# Editing a minibinder against human mitochondrial peptide deformylase

Target, human mitochondrial peptide deformylase: EGPALRRSYWRHLRRLVLGPPEPPFSHVCQVGDPVLRGVAAPVERAQLGGPELQRLTQRLVQVMRRRRCVGLSAPQLGVPRQVLALELPEALCRECPPRQRALRQMEPFPLRVFVNPSLRVLDSRLVTFPEGCESVAGFLACVPRFQAVQISGLDPNGEQVVWQASGWAARIIQHEMDHLQGCLFIDKMDSRTFTNVYWMKVND

Starting binder: SIRRFFRLIRRRWRLTPEQRRRLDEVQRRLEEKAASDSPDGRRVRAEVAQYERFLFKYGFLNADDVIDDLADAL

Predicted structure:
């Protein structure tokens, strides 16, 4: 009964007592996780306004705010369902310098949650800026996005919601909608611009 | 430090002579102000630090935009 057998035994015992973590996770799934590449299923009508959807929504908002990101989708928390949350608080918006905010058409917006969303392009002009993703941690790349879109869907209580957005909000919407189709920004990026944000520090 | 940050900026692009001259002048003036223990010096240090955080979060657009943004901190 050597130390290696005891560690294996105790690791096994921990799984029996604690079990593996269950979605929705309190962490963000990373690229390579199959859940990020599947097509998310709609939330069933019976779950609208129900406790399971409320817990998922609360977890999405909690994780998004803790990570200080501006959008998060249910697949990123291990739940392959069509739910996303979007928020650009004033404080995060102000981290961007005024000229850069203007160039990106970046304006704050309050928390918005969409269930079973659909997207319609309102202005098909392509605008290109660098994007990152909590699921592709540490990397950025330039991605072209449509200038304006409409997102339609339900709120967590099943009431219809519609939002017509342009500029930065439209970019965030398109990014999160892609997650529901198993698409990551690396699928649409200009690959020459793919950048590890640490590269300058590695050489320092 | 402001010196370290500007070194990183110069690594990002192959700057034209005009862009290099502009960046050198902006760096000189920002470092001069940042050395002061005045409210203006404290402001400059904070704004440059915030701009660095912005670039690592949102990425670089082009050299002229970065030079212009840093000049605005003066």
């Amino acid at each position: 009964e050597g130390p290696a057998l005891r560690r294996s035994y105790w690791r096994h015992l921990r799984r029996l007592v604690l079990g593996p973590p269950e979605p929705p996770f309190s962490h963000v799934c990373q690229v390579g996780d199959p859940v990020l590449r599947g097509v998310a299923a709609p939330v069933e009508r019976a779950q609208l306004g129900g406790p399971e959807l409320q817990r998922l929504t609360q977890r999405l908002v909690q994780v998004m705010r803790r990570r200080r990101c501006v959008g998060l989708s249910a697949p990123q928390l291990g739940v392959p369902r069509q739910v996303l949350a979007l928020e650009l608080p004033e404080a995060l918006c102000r981290e961007c310098p005024p000229r850069q905010r203007a160039l990106r058409q970046m304006e704050p917006f309050p928390l918005r949650v969409f269930v079973n969303p659909s997207l319609r392009v309102l202005d098909s002009r392509l605008v290109t800026f660098p994007e990152g993703c909590e699921s592709v941690a540490g990397f950025l790349a330039c991605v072209p996005r449509f200038q304006a879109v409409q997102i339609s869907g339900l709120d967590p209580n099943g009431e219809q919601v519609v939002w017509q957005a342009s500029g930065w909000a439209a970019r965030i919407i398109q990014h999160e909608m892609d997650h529901l189709q198993g698409c990551l920004f690396i699928d649409k990026m200009d690959s020459r611009t793919f950048t590890n944000v640490y590269w300058m520090k590695v050489n320092d | 430090s402001i010196r370290r940050f500007f070194r990183l900026i110069r690594r990002r692009w192959r700057l034209t002579p005009e862009q290099r001259r502009r960046l050198d002048e902006v760096q000189r003036r920002l470092e001069e102000k940042a050395a002061s223990d005045s409210p203006d010096g404290r402001r400059v240090r904070a704004e440059v630090a915030q701009y660095e955080r912005f670039l690592f979060k949102y990425g670089f657009l082009n050299a002229d935009d970065v030079i212009d943004d840093l000049a605005d901190a003066l």

All structures and binding effects described here are computed predictions, and none is measured.

Mutant 1. Problem: Is it true that the binder edit p.Lys57Asn would leave binding unaffected? Solution: No, predicted binding drops, so the starting design remains the parent sequence. Lys57, in the binder's helix 3, forms a salt bridge with target Glu95. Shorter, neutral asparagine cannot do so, which may explain the drop, although the mutant cannot be placed reliably on the target.

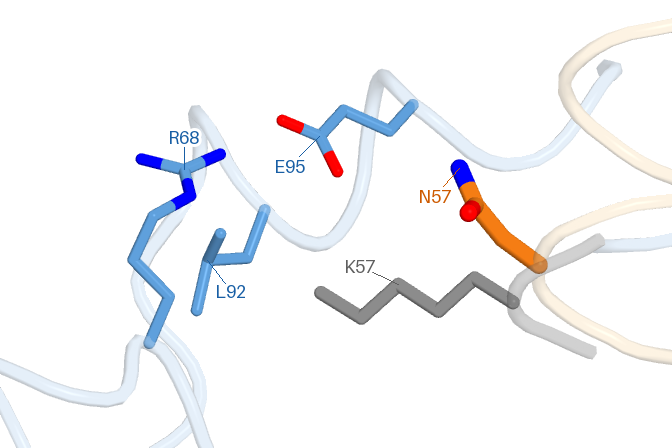
The edit p.Lys57Asn, with the old side chain gray, the new one orange, and target Arg68, Leu92 and Glu95 blue. Each close-up shows one of several predicted models, with close polar atoms joined by dashes; the text follows the consensus of the predictions, so the two can differ.

Mutant 2. Problem: Can p.Tyr58Ile be regarded as beneficial for engaging the target? Solution: No, it is predicted to be inconsequential and is not kept. Tyr58, in helix 3, only grazes the target around Leu92, Arg104 and Met106, so there may be little to lose. The isoleucine's contacts are uncertain.

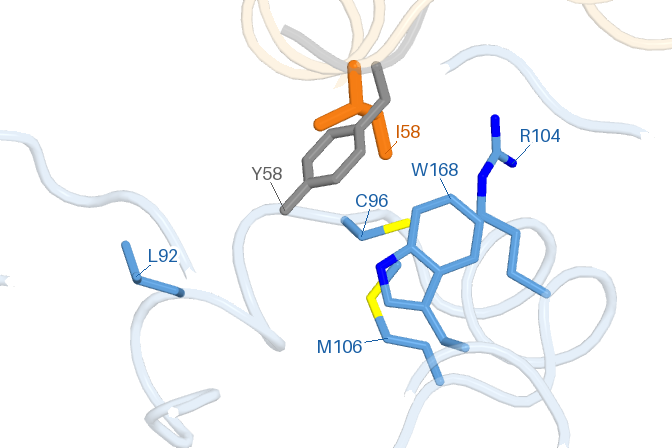
The edit p.Tyr58Ile with target Leu92, Cys96, Arg104, Met106 and Trp168.

Mutant 3. Problem: Would p.Asp65Gln make a stronger or a weaker candidate? Solution: Neither; it seems equivalent in the prediction, and the parent sequence stands. Asp65, in helix 4, meets target Arg99 through a salt bridge and a backbone hydrogen bond. Its charge appears dispensable, but no dependable structure shows how glutamine fits.

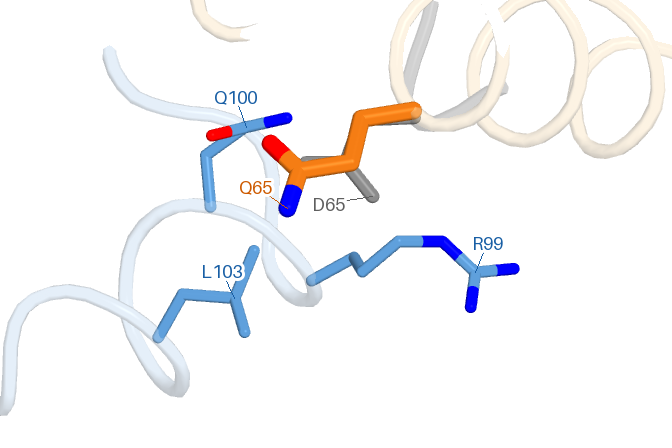
The edit p.Asp65Gln with target Arg99, Gln100 and Leu103.

Mutant 4. Problem: Does p.Gln50Asn give better affinity than the parent sequence has? Solution: No, predicted affinity is about equal, and Gln50 stays. This helix 3 residue hydrogen-bonds to the backbone of target Arg94. Asparagine offers the same amide on a shorter stalk, though whether it reaches is unresolved.

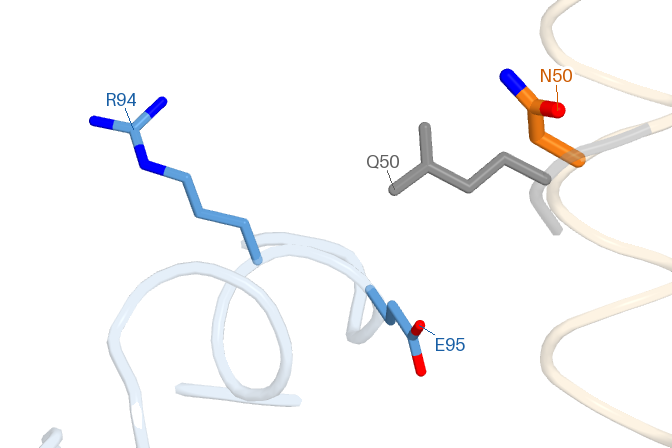
The edit p.Gln50Asn with target Arg94 and Glu95.

Mutant 5. Problem: Would p.Leu8Tyr leave binding unaffected? Solution: Yes, predicted binding is essentially unchanged, and the edit is set aside. Both side chains rest against target Met200 from helix 1. Binder Arg4 and Arg7 lose salt bridges to target Asp204, perhaps offset by new contacts from binder Arg11 and Gln50.

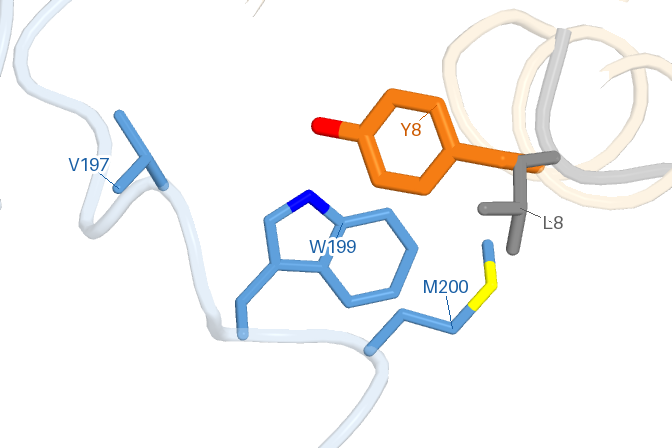
The edit p.Leu8Tyr with target Val197, Trp199 and Met200.

Mutant 6. Problem: Is p.Leu61Met beneficial for engaging the target? Solution: No, its computed effect is negligible, and Leu61 stays. This binder loop residue lies against target Arg104, Phe129 and Pro130. Methionine trades Arg104 for Thr128 and keeps the others, suggesting that either sizeable nonpolar side chain suits the patch.

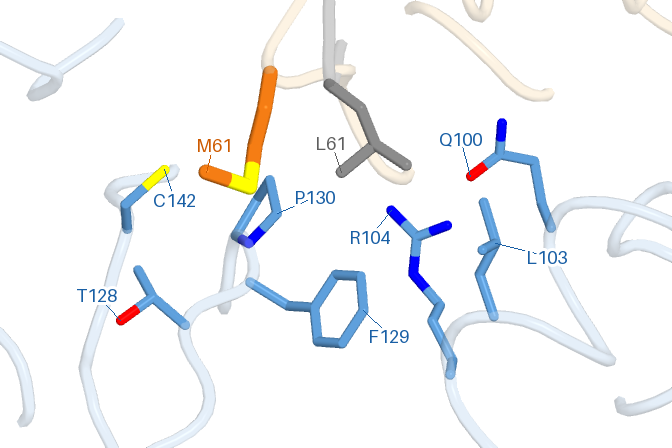
The edit p.Leu61Met with target Arg104, Thr128, Phe129 and Pro130.

Mutant 7. Problem: Is the p.Arg20Gln mutant a stronger or a weaker candidate? Solution: Neither; it is modelled as equivalent and is not adopted. Position 20, in helix 2, makes no lasting target contact with either side chain, which probably explains the indifference.

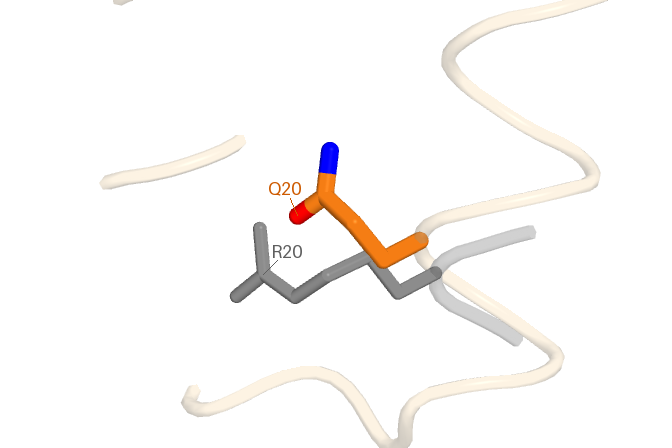
The edit p.Arg20Gln, with no target residue near enough to draw.

Mutant 8. Problem: Does p.Arg11Gln improve on the parent sequence's affinity? Solution: No, expected affinity is about the same, and Arg11 stays. From helix 1, it only brushes target Trp199, Asn203 and Asp204, so it may contribute little in this design. The mutant's placement is uncertain.

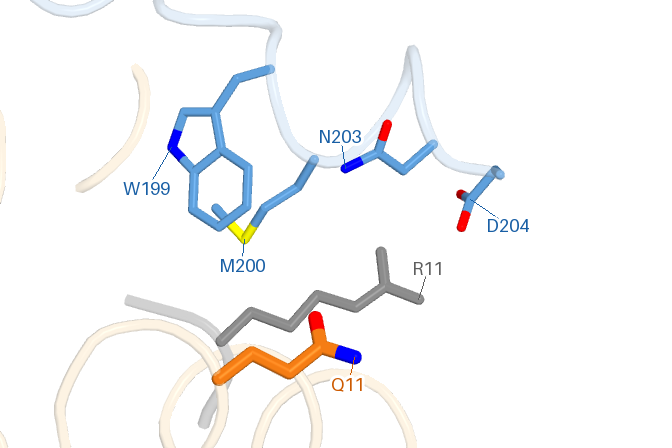
The edit p.Arg11Gln with target Trp199, Met200, Asn203 and Asp204.

Mutant 9. Problem: Is it true that p.Asp69Thr would leave binding unaffected? Solution: No, predicted binding rises greatly, and this mutant becomes the parent sequence. Asp69, in helix 4, forms a salt bridge with target Arg99 and a hydrogen bond with target Gln100. Threonine gives up the bridge, keeps the hydrogen bond and settles against target Pro97. Its hydroxyl and methyl groups plausibly suit an amide beside a nonpolar ring. Shifts elsewhere may also help: binder Arg11 reaches target Met200, and binder Gln50 bonds to the backbone of target Glu95.

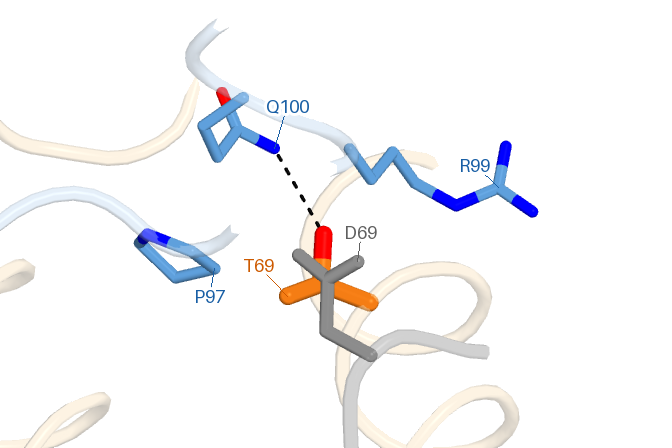
The edit p.Asp69Thr with target Pro97, Arg99 and Gln100.

Mutant 10. Problem: Can p.Lys57Val be regarded as beneficial? Solution: No, it is predicted to be detrimental and is discarded. In the parent sequence, Lys57 pairs with target Glu95 and hydrogen-bonds to the backbone of target Arg68, despite that residue's like charge. Valine merely skims target Leu140. Like asparagine, it probably lacks the necessary reach and charge.

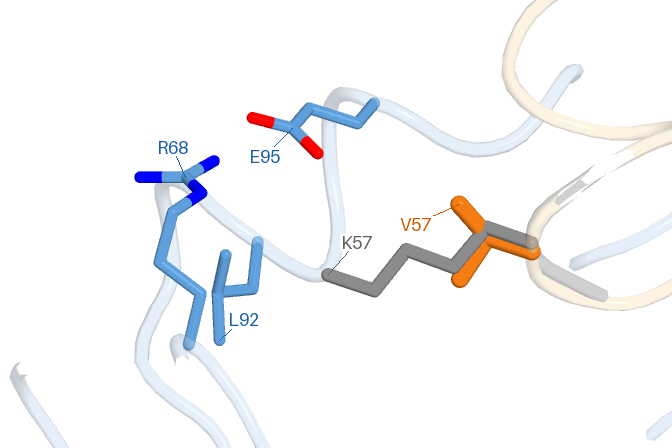
The edit p.Lys57Val with target Arg68, Leu92 and Glu95.

Mutant 11. Problem: Would p.Phe54Gln make a stronger or a weaker candidate? Solution: Far weaker, the prediction suggests, so Phe54 stays. Its ring extends from helix 3 across target Cys96, Pro97, Gln100 and Arg104. Glutamine retains only Pro97 and Gln100, and a flexible polar chain is probably a poor substitute for that broad nonpolar face.

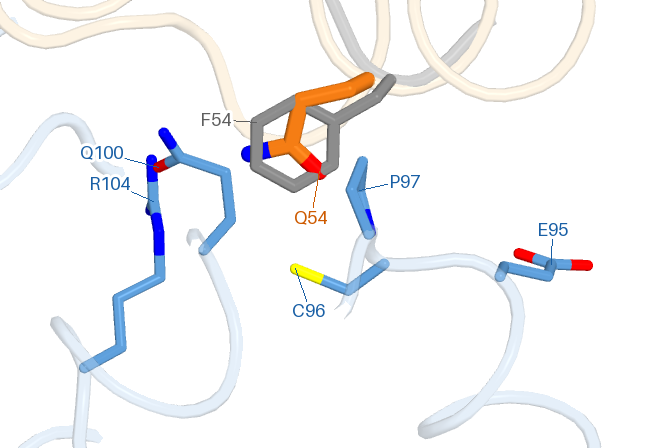
The edit p.Phe54Gln with target Cys96, Pro97, Gln100 and Arg104.

Mutant 12. Problem: Does p.Asp72Tyr give better affinity than the parent sequence has? Solution: No, computed affinity is poorer, and the edit is dropped. Asp72, in helix 4, forms a salt bridge with target Arg99, whereas tyrosine simply leans on it. The lost charge pairing is a likely cause, although binder Arg11 also loses its bridge to target Asp204.

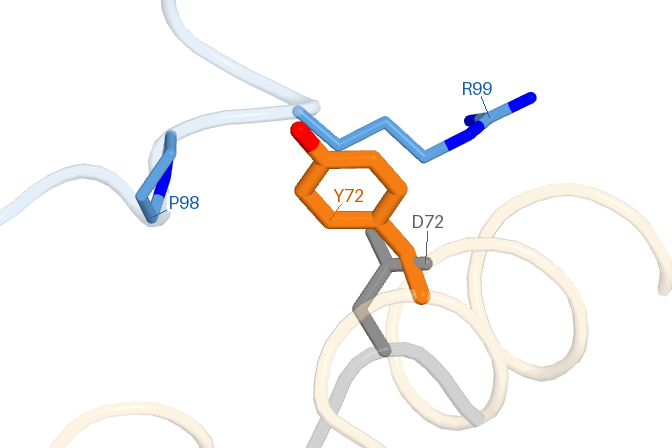
The edit p.Asp72Tyr with target Pro98 and Arg99.

Mutant 13. Problem: Would p.Tyr51Ser leave binding unaffected? Solution: No, predicted binding rises, and the edit joins Thr69 in the parent sequence. Tyr51, in helix 3, sits against target Pro97, which serine hardly reaches. However, binder Gln50 now contacts that proline, and binder Tyr58 meets target Met106. Removing the bulky ring may let the helix seat better.

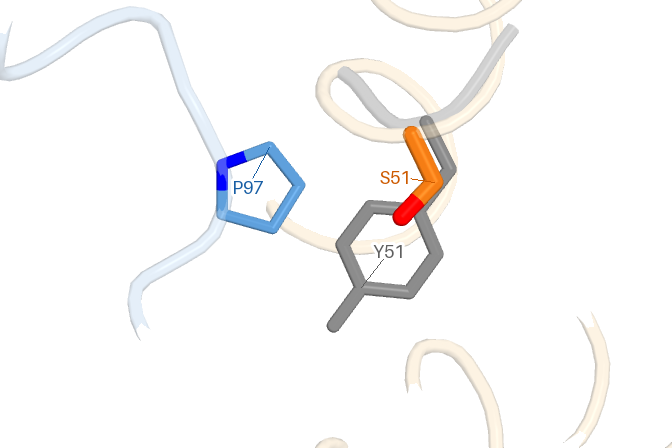
The edit p.Tyr51Ser with target Pro97.

Mutant 14. Problem: Is p.Lys57Arg beneficial for engaging the target? Solution: No, it is modelled as inconsequential, and Lys57 stays. Both side chains hydrogen-bond to the backbone of target Arg68 while lying near its positive charge. Set beside the asparagine and valine results, this suggests that the position needs a long, basic hydrogen-bond donor.

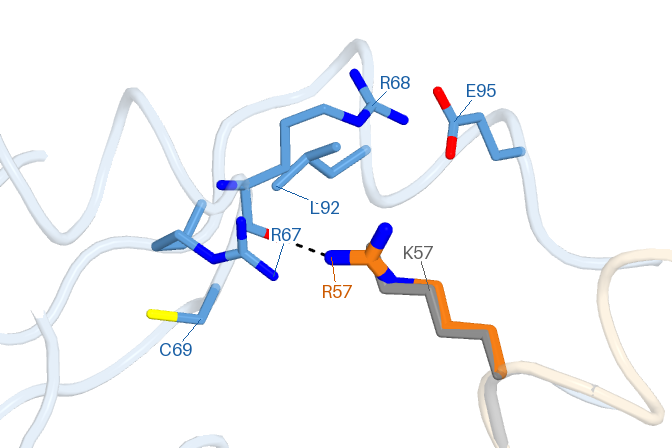
The edit p.Lys57Arg with target Arg67, Arg68, Cys69, Leu92 and Glu95.

Mutant 15. Problem: Is the p.Leu61Ala mutant a stronger or a weaker candidate? Solution: Weaker, it seems from the prediction, so Leu61 stays. Leucine now touches the target only lightly around Arg104, Pro130 and Cys142, as does alanine, so these contacts do not explain the drop. Since methionine is tolerated, bulk may matter in this loop.

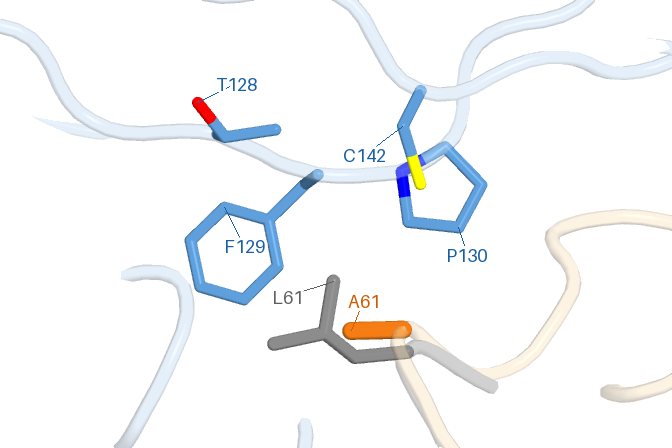
The edit p.Leu61Ala with target Thr128, Phe129, Pro130 and Cys142.

Mutant 16. Problem: Does p.Thr69Gln improve on the parent sequence's affinity? Solution: No, expected affinity is poorer, and Thr69 stays. Glutamine preserves the contact with target Pro97 and the hydrogen bond to target Gln100, and even reaches target Arg99. These contacts do not account for the loss, but compact, branched threonine may fit with less strain.

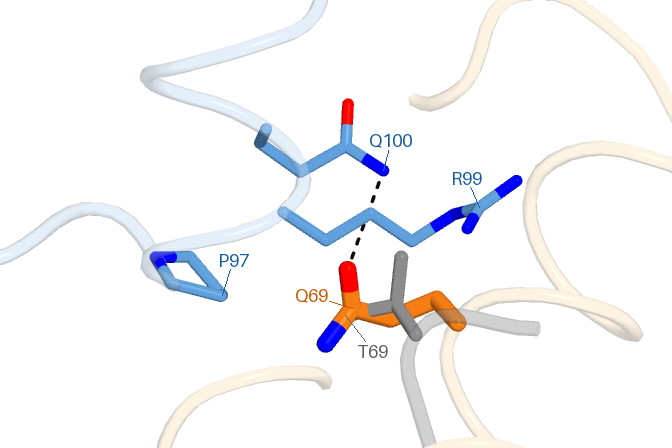
The edit p.Thr69Gln with target Pro97, Arg99 and Gln100.

Mutant 17. Problem: Is it true that p.Leu8Met would leave binding unaffected? Solution: No, predicted binding rises slightly, and the edit enters the parent sequence. Like leucine and tyrosine, methionine rests against target Met200. No new contact explains the small gain, though its flexible chain may adapt a little better.

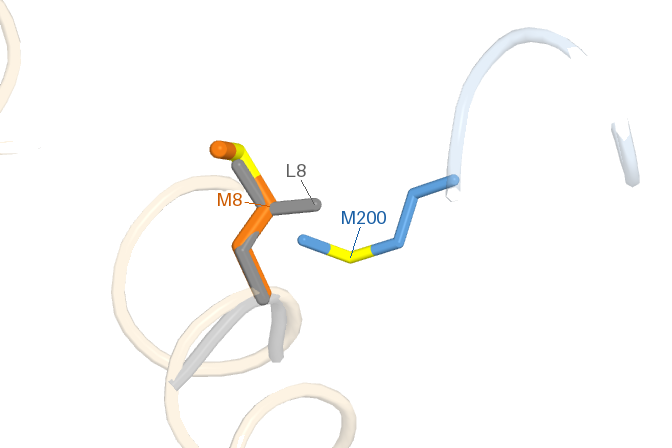
The edit p.Leu8Met with target Met200.

Mutant 18. Problem: Can p.Phe56Leu be regarded as beneficial? Solution: No, it is predicted to make little difference and is not kept. Phe56, in helix 3, lies against target Val197 and Tyr198, while leucine only grazes target Leu140 and Val197. The ring's contacts therefore appear dispensable.

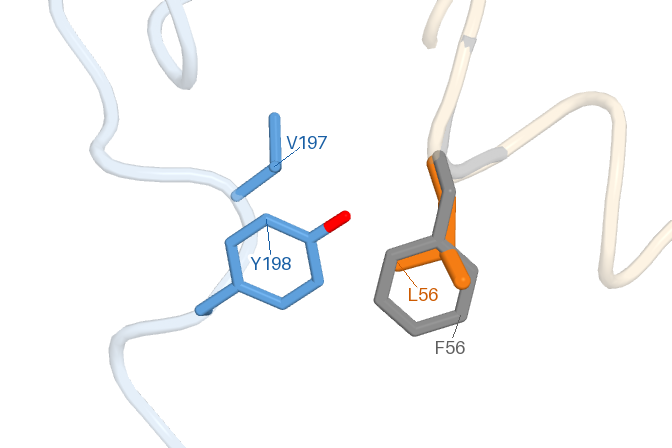
The edit p.Phe56Leu with target Val197 and Tyr198.

The best design overall carries p.Leu8Met/p.Tyr51Ser/p.Asp69Thr. Its interface is modelled with confidence, and it is predicted to bind far better than the starting design.

Final binder: SIRRFFRMIRRRWRLTPEQRRRLDEVQRRLEEKAASDSPDGRRVRAEVAQSERFLFKYGFLNADDVIDTLADAL

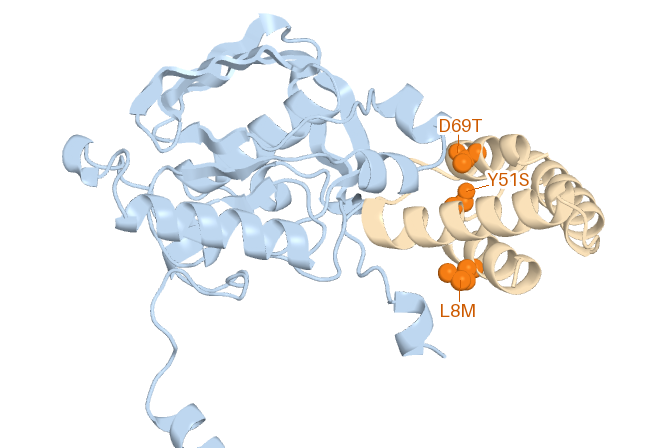
The final complex, with the target pale blue, the binder pale orange and the side chains that differ from the start as orange spheres.

The predictions favor a binder whose helices 3 and 4 fit closely around the target stretch from Arg94 to Arg104. On the binder, they favor a broad nonpolar ring at position 54, compact threonine at 69 to meet target Pro97 and Gln100, and an acid at 72 to pair with target Arg99. They also prefer lysine or arginine at 57, small serine at 51, leucine or methionine at 61 and, slightly, methionine at 8 against target Met200. The choices they disfavor are glutamine at 54 above all, aspartate or glutamine at 69, short neutral residues at 57, tyrosine at 51 or 72, and alanine at 61.